Student: The target is a nitrate reductase from Pseudomonadota, possibly just one domain: MLKTTSRNAGKIEAVRQIKDWTRERFGLDDEVPVMVAEVACGLPGCPPIETIVTFWTAPETRHAFKAFKPATDVTVDDLPPSWMKNAIISDRDDLSCC

The starting nanobody is: QVQLVESGGGLVQPGGSLRLSCAASGFTLSKYTNSWVRQAPGEGFEWVSSITRRGRTIDGDSAKGRFTTSRDDAKNTLYLQMSNLQPEDTGVYYCATYSSPFSRGGPNSWGQGTQVTVSS

Tutor: Every structure and effect on binding here is computed, a model's judgment of the interface rather than a measurement.

Student: Numbering sequentially along each chain, assess whether R53H damages binding.

Tutor: It doesn't; predicted binding improves, making this mutant the incumbent. The starting design has no reliable pose, whereas His53, in CDR2, sits lightly against the target's Asp91 and Asp94. Perhaps a compact ring fits this loop better than a long arginine.

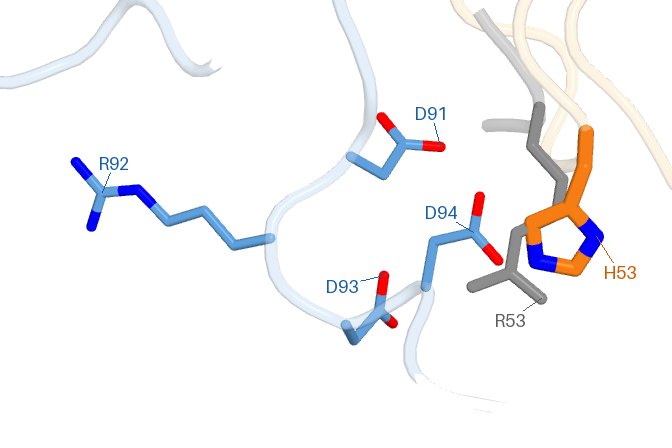
R53H near the target's Asp91 and Asp94, with the old side chain gray, the new one orange and target residues blue. The close-ups each come from a single predicted structure, whose polar contacts are dashed; the text goes by what most predictions agree on, which may be fewer bonds.

Student: Is the T33I mutant predicted to be the better binder?

Tutor: No, predicted far worse. Thr33 in CDR1 grazes the target's Ala87, Ile89 and Ser90, and with isoleucine the model cannot place the binder confidently. The site may need threonine's hydroxyl or its smaller size.

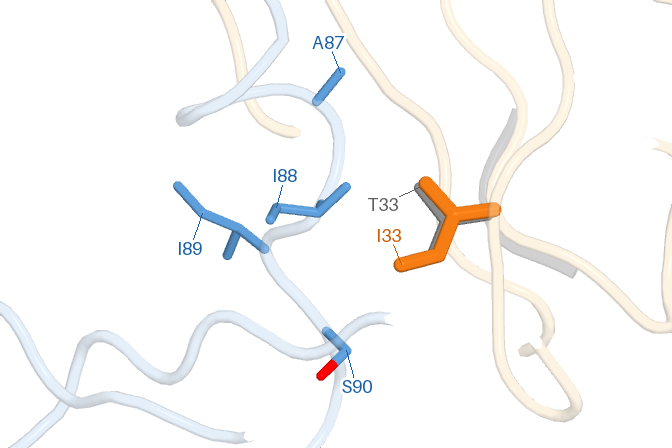
T33I, overlaid on the earlier pose, beside the target's Ala87, Ile89 and Ser90.

Student: Is binding enhanced by Y98F?

Tutor: No, it is predicted to be essentially unaltered, so Tyr98 stays. The pose shifts, and this CDR3 ring trades the target's Phe65 and Ile88 for Met84 and Ala87, while the binder's Pro101 picks up Phe65. One hydrophobic fit seems to replace another.

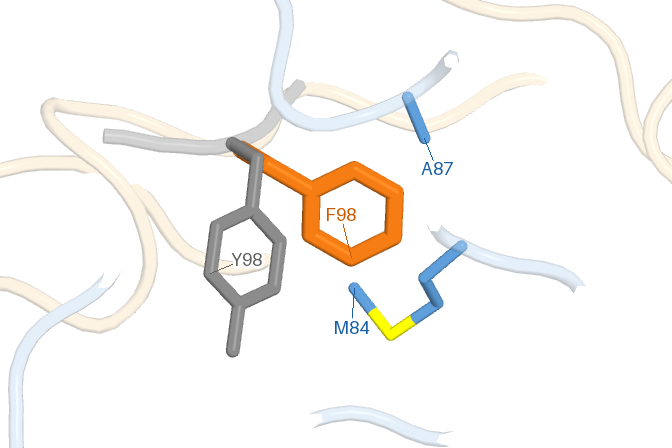
Y98F near the target's Met84 and Ala87, with the old binder overlaid on the new pose.

Student: Does T33W+R56L+S100Y impair binding?

Tutor: Yes, predicted binding is impaired, and no dependable pose remains. Leucine cannot keep the salt bridge from CDR2's Arg56 to the target's Asp91, and large rings replace the lightly touching Thr33 and Ser100. Any of these could be responsible.

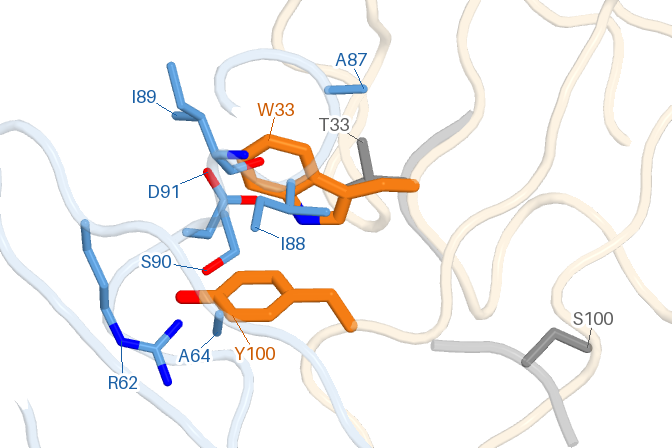
T33W and S100Y, overlaid on the earlier pose, with target residues including Ala64 and Ile89.

Student: Is binding impaired by I58Y+S99D+S100I?

Tutor: Not at all; it is predicted to be greatly enhanced, and this becomes the incumbent. In a shifted pose, CDR2's Tyr58 keeps isoleucine's contact with the target's Ile89 and adds Thr61. In CDR3, position 99 leaves the target's Lys66 to brush Arg92, and Ile100 has no steady partner. The binder's Tyr32 and His53 now rest against Arg92, and its Arg54 hydrogen-bonds to Asp91's backbone, though Arg56 loses its salt bridge. No single mutation can take the credit.

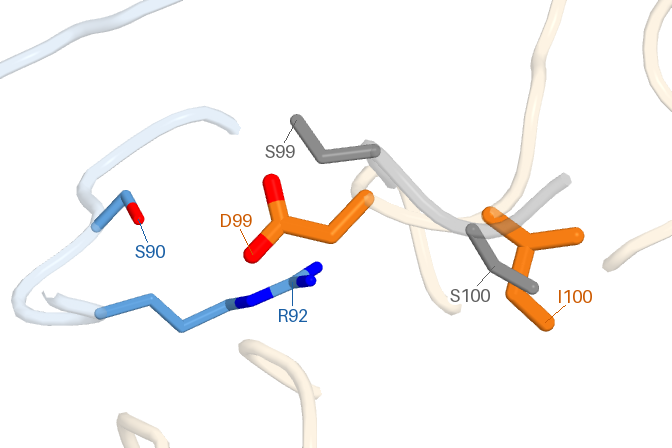
S99D and S100I near the target's Ser90 and Arg92, with the old binder overlaid on the new pose.

Student: Rate S35R+Y58M+R104A as a modification.

Tutor: Very harmful, most likely, with no convincing pose. Arginine may crowd the spot where CDR1's Ser35 grazes the target's Ala87, and methionine removes the ring lying against its Thr61 and Ile89. The binder's Arg104 has no steady contact to lose.

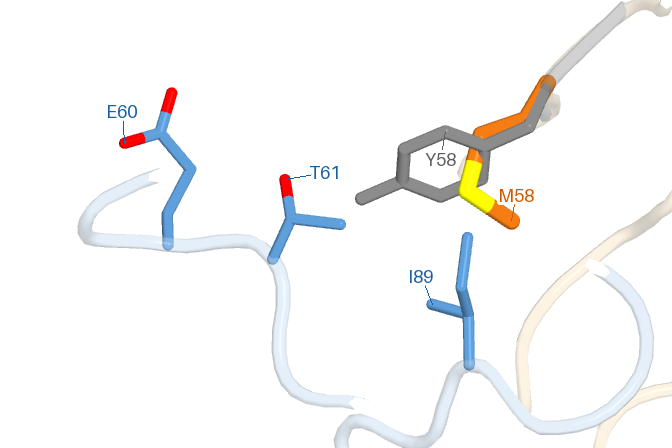
Y58M, overlaid on the earlier pose, beside the target's Glu60, Thr61 and Ile89.

Student: Assess whether R104E damages binding.

Tutor: It doesn't; predicted binding improves, and Glu104 is carried forward. Neither side chain holds steadily to the target from this CDR3 position, so direct contacts don't explain the gain. Nearby, the binder's Phe102 gains a backbone hydrogen bond with the target's Cys98.

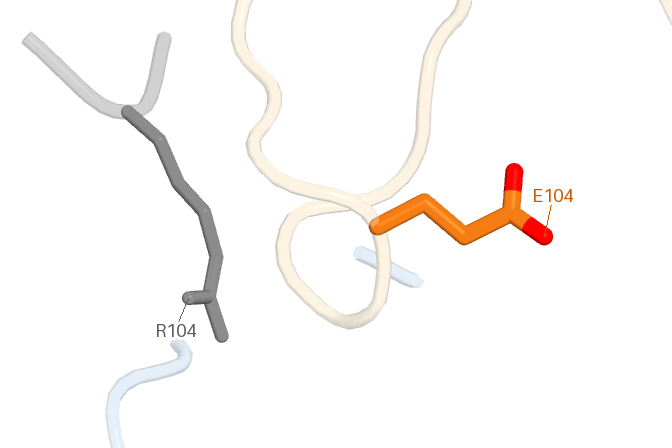
R104E, with the old binder overlaid on the new pose and no target residue close enough to draw.

Student: Is the H53R mutant predicted to bind better?

Tutor: No, far worse. His53 makes a backbone hydrogen bond to the target's Asp91 and lies against Arg92, whereas arginine merely skims Asp91 and Asp94. The binder's Arg56 also loses a salt bridge it now has with the target's Glu60. A positive charge beside Arg92 may be unwelcome.

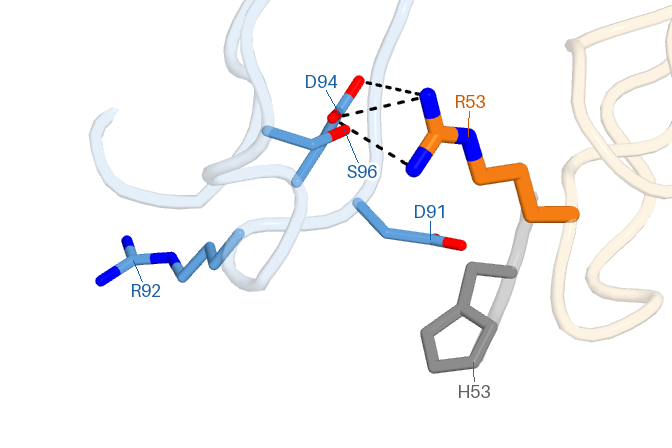
H53R with the target's Asp91, Arg92 and Asp94.

Student: Is binding enhanced by D99P?

Tutor: No, the prediction is diminished binding. In the incumbent, Asp99 forms salt bridges with the target's Lys66 and Arg92, plus a backbone hydrogen bond to Arg92. Proline, lacking both charge and a backbone NH, keeps no steady contact.

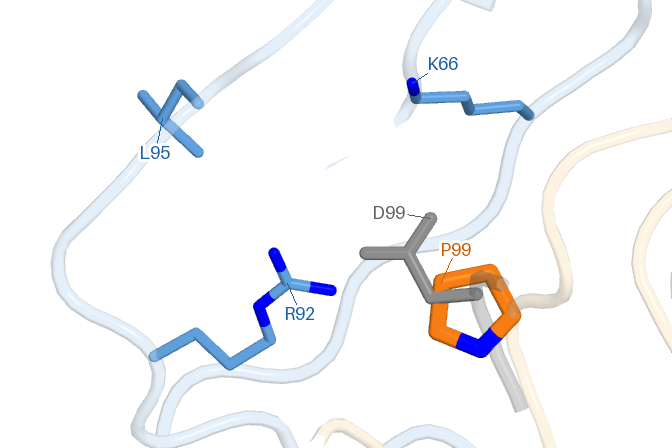
D99P with the target's Lys66, Arg92 and Leu95.

Student: Does T33Y+D99A+S103I impair binding?

Tutor: Yes, severely in the prediction, and the pose becomes uncertain. The binder gives up Thr33's hydrogen bond to the target's Ile89 backbone along with Asp99's salt bridges. Ser103 in CDR3 has no steady partner, making it a less obvious suspect.

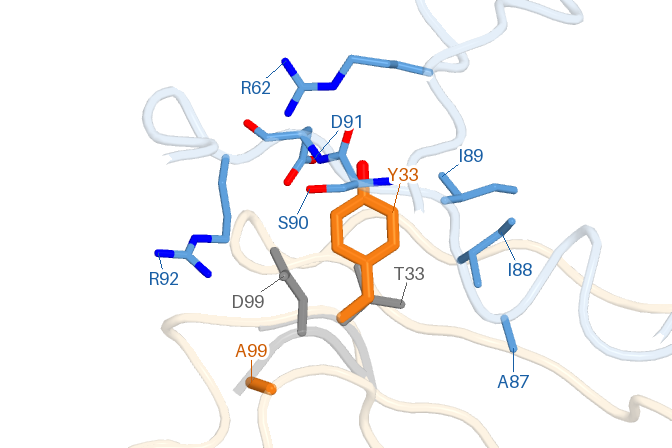
T33Y and D99A, overlaid on the earlier pose, with target residues including Ile89 and Arg92.

Student: Is binding impaired by D99Q?

Tutor: Yes, it is predicted to be impaired. Glutamine hydrogen-bonds to the target's Ala64 backbone but gives up the salt bridges to Lys66 and Arg92. Polarity alone apparently cannot replace the short, acidic aspartate.

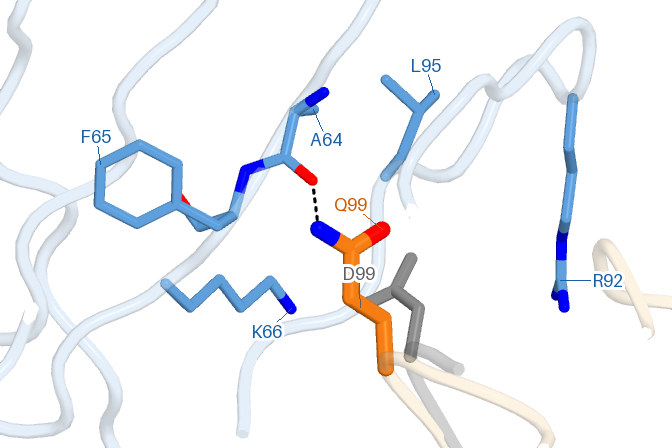
D99Q with the target's Ala64, Lys66 and Arg92.

Student: Rate H53R+Y98F+D99S.

Tutor: Very harmful, most likely; no trustworthy pose emerges. The binder loses His53's contact with the target's Arg92, Asp99's charge, and Tyr98, which lies against the target's Phe65, Met84 and Ile88 and hydrogen-bonds to Lys66's backbone. H53R is costly even alone, so this says little about phenylalanine.

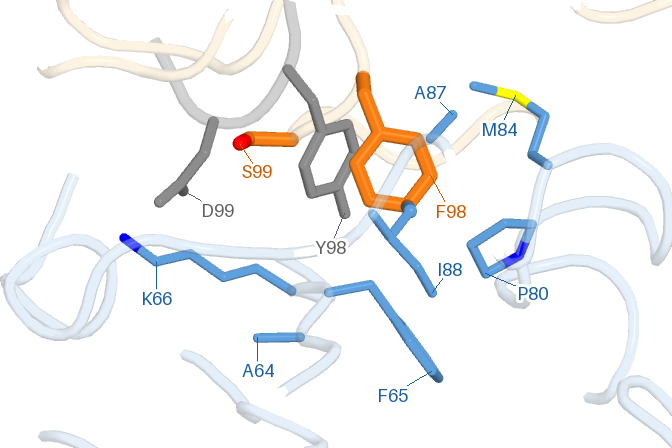
Y98F and D99S with target residues including Phe65, Lys66 and Met84.

Student: Assess whether Y98F+P101A+E104R damages binding.

Tutor: It doesn't; predicted binding improves, giving a new incumbent. The pose shifts, and Phe98 settles against the target's Trp83, Met84 and Ala87. Ala101 meets the target's Arg92, where proline only grazed Cys98, and Arg104 brushes its Cys46 and Cys98. The binder's Asp99 trades its salt bridges for a hydrogen bond to Ser90, and Tyr58 gains one to Thr61. Y98F alone was neutral and Glu104 previously helped, so context seems to matter.

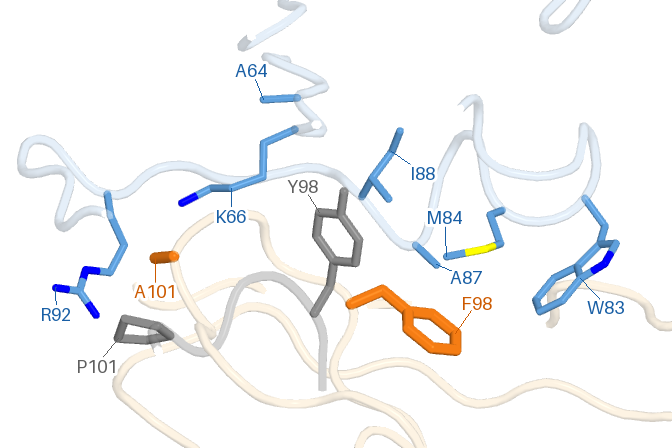
Y98F and P101A with the target's Trp83, Met84, Ala87 and Arg92.

Student: Is the Y32K mutant predicted to be the better binder?

Tutor: No, predicted worse. Tyr32 in CDR1 only brushes the target's Arg92, but lysine makes no steady contact and may be repelled. The pose shifts, breaking the binder's hydrogen bonds to Thr61 and Ser90.

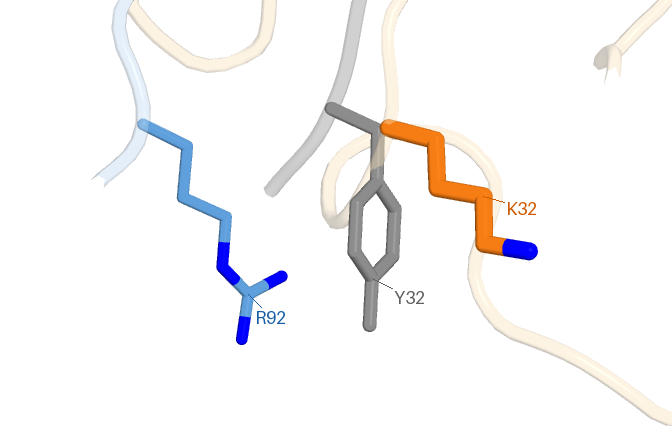
Y32K beside the target's Arg92.

Student: Is binding enhanced by S35R+H53Y+D99T?

Tutor: No, predicted binding is sharply diminished, without a credible pose. The binder's Ser35 sits against the target's Ala87, His53 against Arg92 and Asp99 against Ser90. Larger residues at 35 and 53 may not fit, though the effects can't be separated.

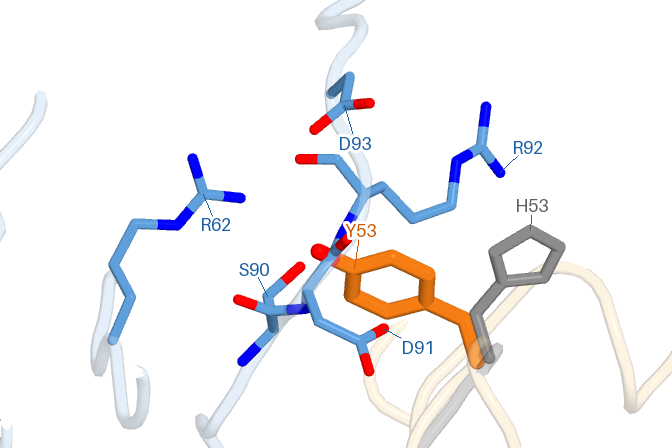
H53Y, overlaid on the earlier pose, near the target's Asp91 and Arg92.

Student: Does K31D+H53R+D99S impair binding?

Tutor: Yes, predicted binding is badly impaired, and the pose moves. CDR1's Lys31 has a backbone hydrogen bond to the target's Arg92, which Asp31 lacks. Arg53 keeps the bond to Asp91 but leaves Arg92, and Ser99 lets go of Ser90. New CDR3 contacts elsewhere evidently don't compensate.

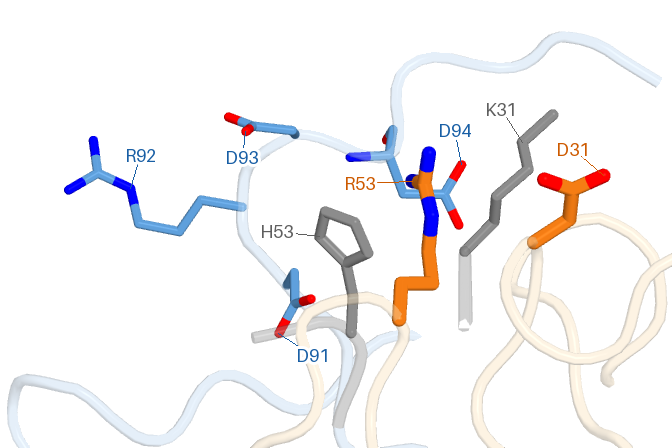
H53R and K31D with the target's Asp91 through Asp94.

Student: Is binding impaired by F98W?

Tutor: Yes, the model expects weaker binding. The larger ring keeps the target's Met84 but leaves Trp83 and Ala87 for Ala64, Phe65 and Ile88. The binder's Asp99 regains a salt bridge to Arg92 but loses Ser90, and Ala101 loses Arg92. The extra bulk probably displaces CDR3.

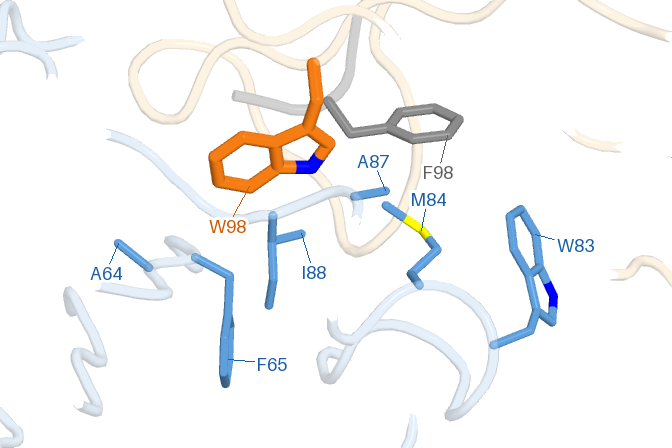
F98W with the target's Phe65, Trp83, Met84 and Ile88.

Student: Which design is best overall?

Tutor: The one carrying R53H+I58Y+Y98F+S99D+S100I+P101A, predicted to bind far better than the start, with a confident interface: QVQLVESGGGLVQPGGSLRLSCAASGFTLSKYTNSWVRQAPGEGFEWVSSITHRGRTYDGDSAKGRFTTSRDDAKNTLYLQMSNLQPEDTGVYYCATFDIAFSRGGPNSWGQGTQVTVSS

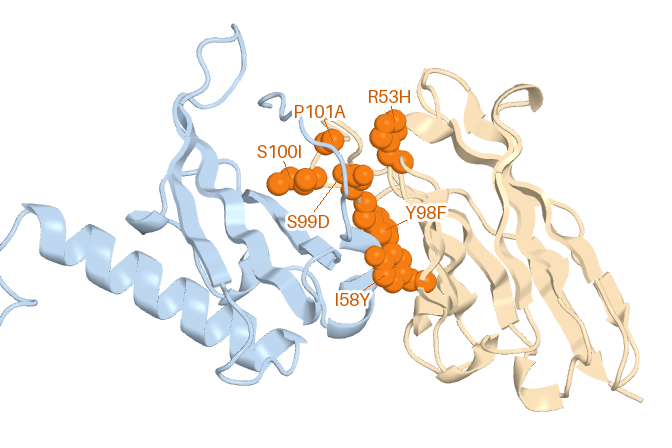
The final complex, with the target pale blue, the binder pale orange and side chains that differ from the start as orange spheres.

Student: What does this target want from a binder?

Tutor: The predictions favor hydrophobic cover for its helical Trp83, Met84 and Ala87, supplied by the binder's Phe98 and framework Val37, Phe45, Trp47 and Trp110. The binder's Ile100 lies against another patch, including Ile52, Phe65 and Leu95.

The target's loop from Ile89 to Arg92 takes hydrogen bonds from the binder's Thr33, Thr52, Arg54 and Asp99, and from the backbones of Lys31 and His53. The binder's Arg56 pairs with Glu60, and its Tyr58 with Thr61.

Single mutations best support a small polar residue at 33, histidine at 53, aspartate at 99 and an aromatic at 32. The predictions disfavor arginine at 53, lysine at 32, tryptophan at 98, proline or glutamine at 99, and added bulk at 33. Arginine at 35 is suspect too, though it appears only in combinations.